# A minibinder for Acinetobacter SecC

The target is the zinc chelation protein SecC from Acinetobacter.

Target sequence: MKLIDMLNNIDTLLLSNSTNESHYKVALEEVSKLLENIQEQGDEDLSNFLWKLKTILIIKDRYIKTFFLLKDKKHYEAWVLLERIEIDISFLEKNVDEDFIKKYKLDFYKEIVESWQSLFPYKIFFSIGATIKQYTCSICGHVIRPRNKCIHKKGKLYNGKLCVHVADGGCELKEISMVKNPVQKSCIPMLDYDYSAVDFISERLQSPFDYWKPFKTKKLIDRSEFNTVDENDMCPCKESKKIFKECCFNKEKIEFPHIHIHFSKSPPSNLATSLIKIGRKL

Starting binder sequence: MEKPIKVPLGGLPATLENFDEMTEVVKQKFIESQSSKVSPKELAAYLVMVERAMLRFKEVNFLGRP

Predicted starting complex, target first:
Amino acid sequence: MKLIDMLNNIDTLLLSNSTNESHYKVALEEVSKLLENIQEQGDEDLSNFLWKLKTILIIKDRYIKTFFLLKDKKHYEAWVLLERIEIDISFLEKNVDEDFIKKYKLDFYKEIVESWQSLFPYKIFFSIGATIKQYTCSICGHVIRPRNKCIHKKGKLYNGKLCVHVADGGCELKEISMVKNPVQKSCIPMLDYDYSAVDFISERLQSPFDYWKPFKTKKLIDRSEFNTVDENDMCPCKESKKIFKECCFNKEKIEFPHIHIHFSKSPPSNLATSLIKIGRKL
Amino acid sequence: MEKPIKVPLGGLPATLENFDEMTEVVKQKFIESQSSKVSPKELAAYLVMVERAMLRFKEVNFLGRP
Repeated sequence: MKLIDMLNNIDTLLLSNSTNESHYKVALEEVSKLLENIQEQGDEDLSNFLWKLKTILIIKDRYIKTFFLLKDKKHYEAWVLLERIEIDISFLEKNVDEDFIKKYKLDFYKEIVESWQSLFPYKIFFSIGATIKQYTCSICGHVIRPRNKCIHKKGKLYNGKLCVHVADGGCELKEISMVKNPVQKSCIPMLDYDYSAVDFISERLQSPFDYWKPFKTKKLIDRSEFNTVDENDMCPCKESKKIFKECCFNKEKIEFPHIHIHFSKSPPSNLATSLIKIGRKL
Repeated sequence: MEKPIKVPLGGLPATLENFDEMTEVVKQKFIESQSSKVSPKELAAYLVMVERAMLRFKEVNFLGRP
């Protein structure tokens, strides 16, 4: 197959709405082999271009896989892929221009990944504290020191390879720590792994390429709608885990967390627009 | 907020070759530190995130992944 024909096939696939996983597998195998050959020839500009094509293929392929994992309620596997996609997007953005971003719809993948991540119940983040003895440049192997650095810039492409700093001397793991939200006395509901918001969206999407966006907001409901709730029962707001008397009983309006879902304009449905604004309260 | 969870690892030596083994050691140290302080359900949730943090650390620092 001629180079031009392969590049045209990849471009056609990238611009399509195809979800055929075997087509992405073949395209990734072909571009990877070509990138390796072009890197050996020392054609830096073509190597960098092929890396960009390979990277957007990886992003698209992984997002398609993520969508079907979400449909199958394989939440952790989808979460792992969402983070990998996010990271690939961040490095691709550093090495492409606005025309590339628009052509291959990189902003769509960035936005939709953030939207999915925002609905996951994982609110606790861990950090590894470590002492790393030395870093080396992934491009040239130079040991990185404050006064003795190589010419390469972290995150930039060189001959189809990203410059990263590698801890090849090992490390000492000092601690693992986390930042979490303040603990309410009676509940840590986010630790119950409530996937209902994610499942609500995945069950209603027909294509991985359908656009949607959640908006976290608040809904105020008149106190009078809860006149039948005893003051010693759990507060209807369910945010504080306090009894009604000690939380919202004396408020004029009771505040509930709420989420609105906005879908892209899929011509032609006004009825779909009204359904899109219905979301699961968080 | 009372206080953030901090689990000391004692300067546990890690390399690419032993990192998967060290991940299990870190998980065990987390269990020893936290199992009496949190419910079994909370502990299970935290261990998922510990494993993810260790995997991410390996990918960034040893595997040269972005």

Every structure here is computed, and every binding outcome is inferred from those models rather than measured.

## The binder's strands and the loop between them

Trial 1. Is binding gained or reduced with L9V in the binder?

Prediction: Gained, relative to the starting design. Position 9 lies in the loop between the binder's two strands. Like leucine, valine rests against target L173, K174 and E175 and makes a backbone hydrogen bond with K174. Elsewhere, binder F19 comes into contact with target L173, while binder V7 stops packing against target I176. The smaller, branched side chain may let the loop settle differently, but its own contacts do not explain the gain. The L9V design becomes the baseline.

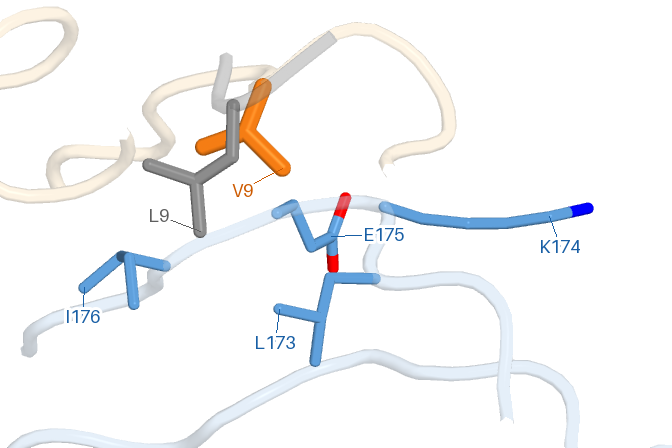
L9V beside target L173, K174, E175 and I176, with the old side chain in gray, the new one in orange and target residues in blue. Throughout, dashed lines are the polar contacts of just the one model drawn; the text counts only contacts that most of the models share.

Trial 2. Is the V7K variant a poorer binder of the target than the baseline?

Prediction: Yes, a far poorer binder. Binder V7, in the first strand, makes a backbone hydrogen bond with target I176, and lysine keeps it, so the contacts leave the drop unexplained. A long, charged side chain may be a poor neighbour for the nonpolar I176, and lysine also favors strand geometry less than valine does. The baseline keeps V7.

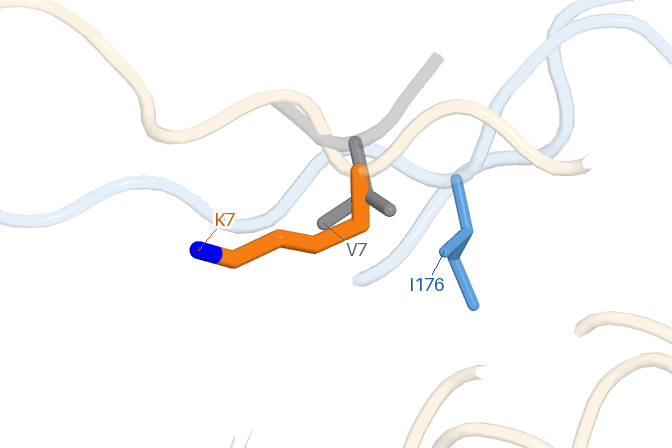
V7K beside target I176.

Trial 3. Would V7E strengthen how the binder grips the target?

Prediction: No, it greatly weakens the modelled grip. Again the backbone bond to target I176 survives. Since opposite charges both fare badly, the sign of the charge is unlikely to be the problem. The position more probably needs an uncharged side chain that suits a strand. The change is dropped.

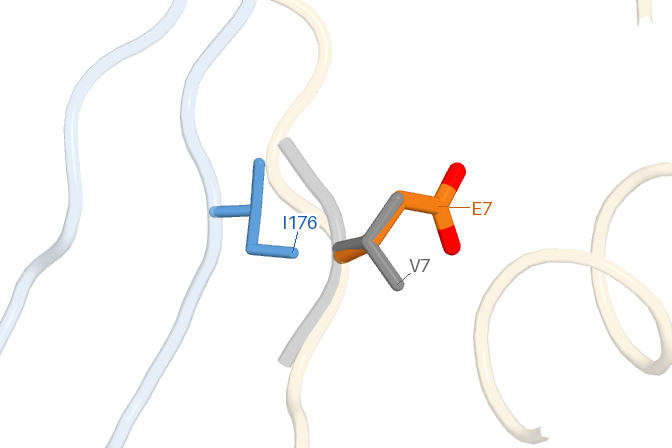
V7E beside target I176.

Trial 4. Does the L12S variant represent an improvement in binding to the target?

Prediction: No, a regression. Binder L12, in the second strand, holds target L173 through both a backbone hydrogen bond and nonpolar packing. Serine keeps neither and only grazes target C171, E172 and L173. Binder F19 also loses its contact with L173. A small polar residue seems unable to cover that leucine and keep the strands paired. L12 stays.

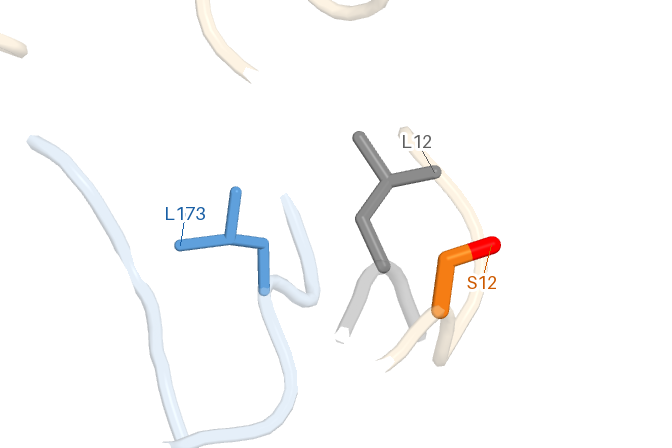
L12S beside target L173.

## The helices facing target F126 and I128

Trial 5. Does A53S tend to improve or spoil binding to the target?

Prediction: It seems to do neither. Binder A53, in the second helix, sits against target I128, and serine does the same. Serine adds only a hydroxyl, which this spot appears to accommodate. Binder F19 loses its contact with target L173 here too, suggesting that this contact is not decisive alone. The baseline keeps A53.

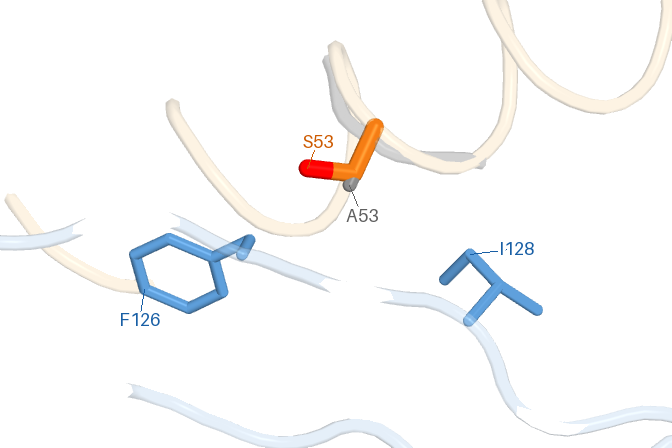
A53S with target F126 and I128.

Trial 6. Is binding gained or reduced with F30Y?

Prediction: Neither; computed binding is about the same. Binder F30, in the first helix, lies against target F126. Tyrosine preserves that aromatic contact and also reaches target I176, while binder I5 stops packing against target M178. The gain and loss may offset each other, or the shared ring may be all that matters. F30 is retained.

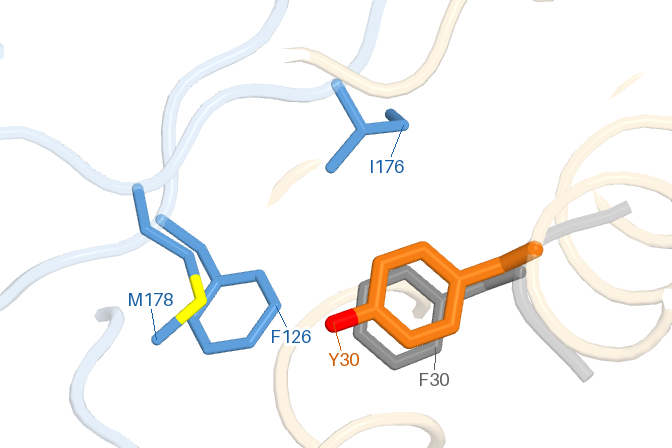
F30Y with target F126, I176 and M178.

Trial 7. Is the F57A variant a poorer binder than the baseline?

Prediction: Yes, a much poorer one. From the second helix, binder F57 spans target I128, A130, C171 and L173, a nonpolar patch across two strands. Alanine makes no lasting contact with the target. Binder M54 now touches target L173 and binder F19 no longer does, while binder E59 gains a salt bridge with target R84. These new contacts apparently cannot replace a large ring covering the patch. F57 stays.

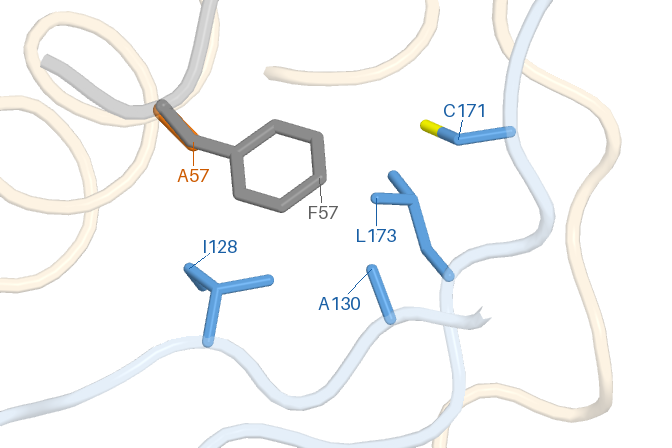
F57A with target I128, A130, C171 and L173.

Trial 8. Would M49E strengthen the binder's grip on the target?

Prediction: No, the expected grip is far weaker. Binder M49, in the second helix, lies against target F126 and M190. Glutamate keeps only the F126 contact. Binder R52 loses its hydrogen bond to target Y76, although binder E59 pairs with target R84. A likely cost is placing a negative charge against an aromatic surface, where it would give up water without finding a polar partner. The change is not kept.

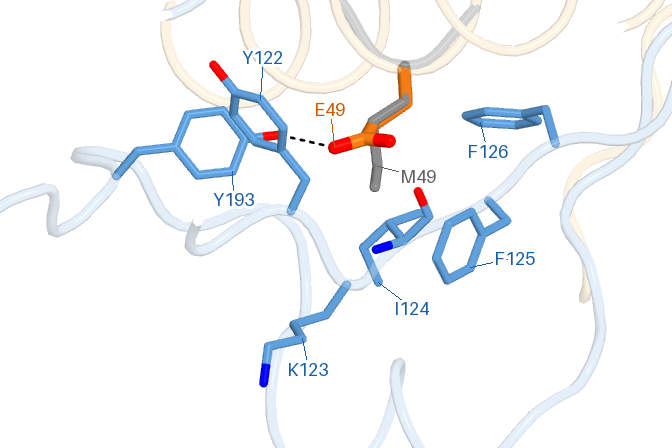
M49E, with the old binder laid onto the new pose, beside target Y122, K123, I124, F125, F126 and Y193.

Trial 9. Does the F30P variant represent an improvement in binding?

Prediction: No, a large regression. The contact between binder position 30 and target F126 disappears, and proline finds no stable replacement. The salt bridge from binder E59 to target R84 appears again without rescuing the design. Proline both removes the aromatic ring and tends to disrupt a helix, and this trial cannot separate those effects. The baseline keeps F30.

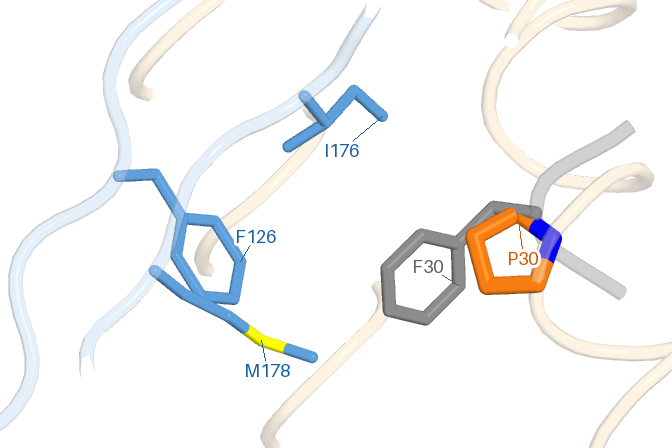
F30P with target F126, I176 and M178.

## The binder's second strand and C-terminal loop

Trial 10. Does A14E tend to improve or spoil binding to the target?

Prediction: It tends to spoil it, and badly. Like alanine, glutamate at binder position 14 makes a backbone hydrogen bond with target C171 and touches target L173. The losses are nearby: binder L12 gives up its backbone bond to L173, and binder F19 no longer reaches that residue. A larger, charged side chain beside the target's leucine probably disturbs the strand pairing. A14 stays.

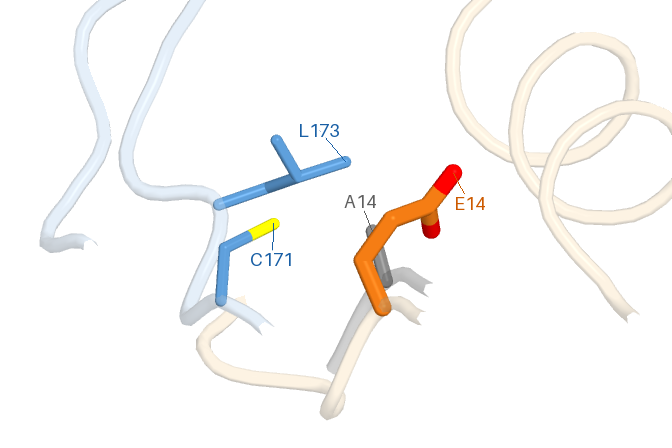
A14E beside target C171 and L173.

Trial 11. Is binding gained or reduced with G64S?

Prediction: Reduced. Binder G64, in the C-terminal loop, only brushes target V164 and V166. Serine does likewise and adds a faint contact with target S138, while binder F19 loses its contact with target L173. These small differences do not explain the result. The loop may need a backbone shape that glycine adopts more easily. The baseline keeps G64.

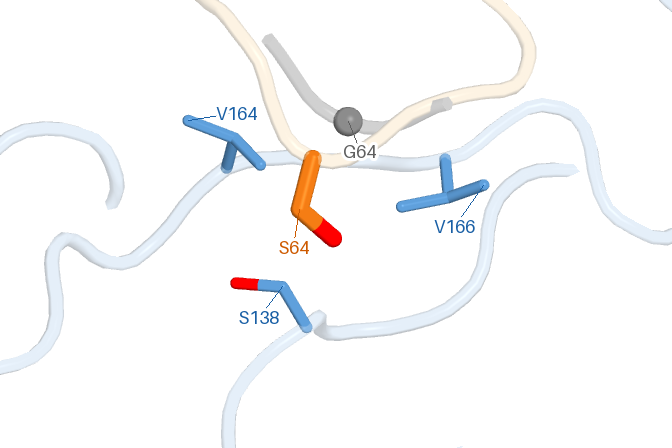
G64S with target S138, V164 and V166.

## The second helix near target Y76 and M190

Trial 12. Is the R52K variant a poorer binder than the baseline?

Prediction: No, a roughly equivalent one. Binder R52 lies against target Y76 and hydrogen-bonds to it. Lysine keeps the packing but loses the bond. That bond therefore seems dispensable, and either long, positively charged side chain can lie along the ring. With no gain to carry forward, R52 stays.

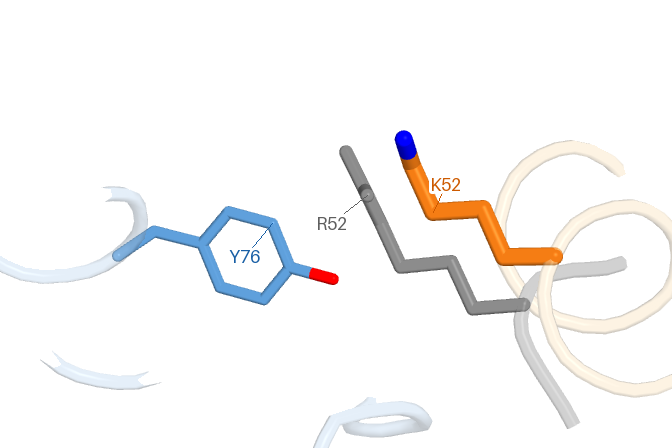
R52K beside target Y76.

Trial 13. Would M49G strengthen how the binder grips the target?

Prediction: Yes, it strengthens modelled binding. Glycine gives up methionine's packing against target F126 and M190, and only skims target F126, C187, I188 and P189. One helical turn away, however, binder A45 gains a backbone hydrogen bond with target M190 and packs against target L191. Binder V7 regains its packing with target I176, while binder F19 loses target L173.

Removing the side chain plausibly lets the target's loop draw closer to the helix. This also fits M49E, which keeps much of the bulk and adds a charge. M49G joins L9V in the new baseline.

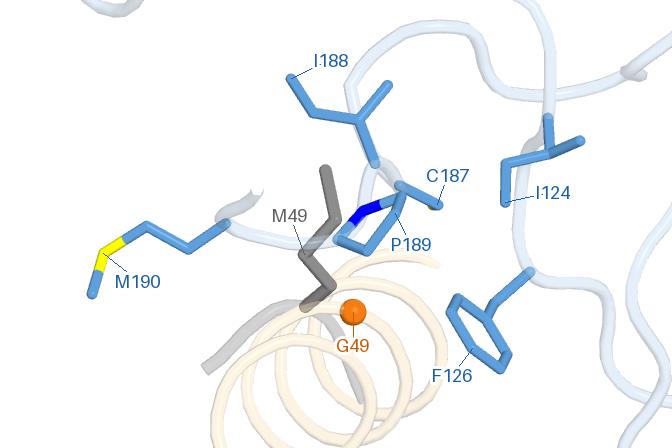
M49G with target I124, F126, C187, I188, P189 and M190.

## The binder loop beside target K174

Trial 14. Does the V9T variant represent an improvement in binding to the target?

Prediction: No; expected binding is neither better nor worse. Threonine keeps the backbone bond to target K174 and the packing against target E175. It trades valine's packing against target L173 and K174 for hydrogen bonds to the backbone of all three residues, and binder F19 returns to target L173. The two side chains have similar shapes, and the polar contacts may balance the lost nonpolar ones. The baseline keeps V9.

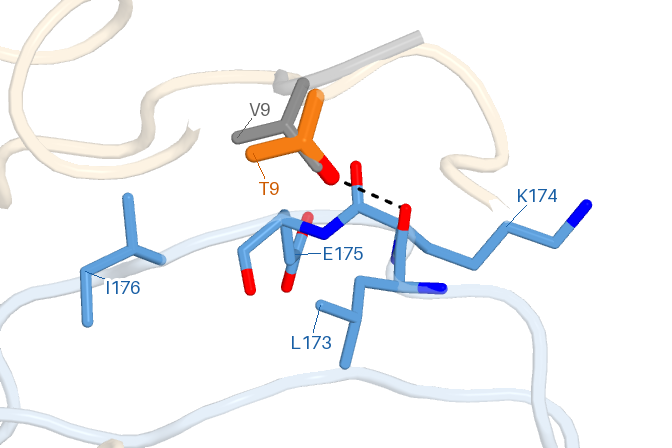
V9T beside target L173, K174, E175 and I176.

## The whole interface

The best design carries L9V and M49G and is predicted to bind far better than the starting design, with a confidently modelled interface.

Final binder sequence: MEKPIKVPVGGLPATLENFDEMTEVVKQKFIESQSSKVSPKELAAYLVGVERAMLRFKEVNFLGRP

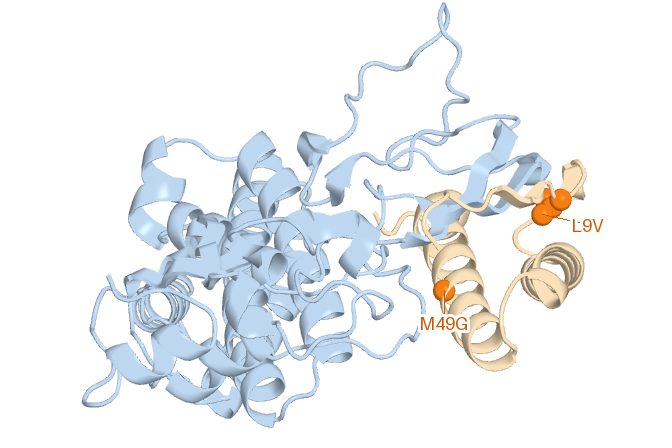
The final complex, with the target in pale blue, the binder in pale orange and the changes L9V and M49G marked by orange spheres.

The predictions favor a binder that pairs its backbone with the target strand from C171 to M178, using binder positions 5, 7, 9, 11, 12 and 14. The side chains along this pairing matter too. The models prefer valine at 7, leucine at 12, alanine at 14 and a compact, branched valine or threonine at 9. They disfavor either charge at 7, serine at 12 and glutamate at 14.

They also favor nonpolar cover for target F126, I128 and L173. Binder position 57 wants its large ring, and position 30 takes phenylalanine or tyrosine but not proline. Alanine and serine both suit binder position 53, as arginine and lysine both suit 52.

At two binder positions the predictions favor having no side chain. Glycine does better than serine at 64, and at 49 it appears to leave room for the target loop around M190 to meet the helix. Glutamate at 49, against target F126, is a change the models advise avoiding.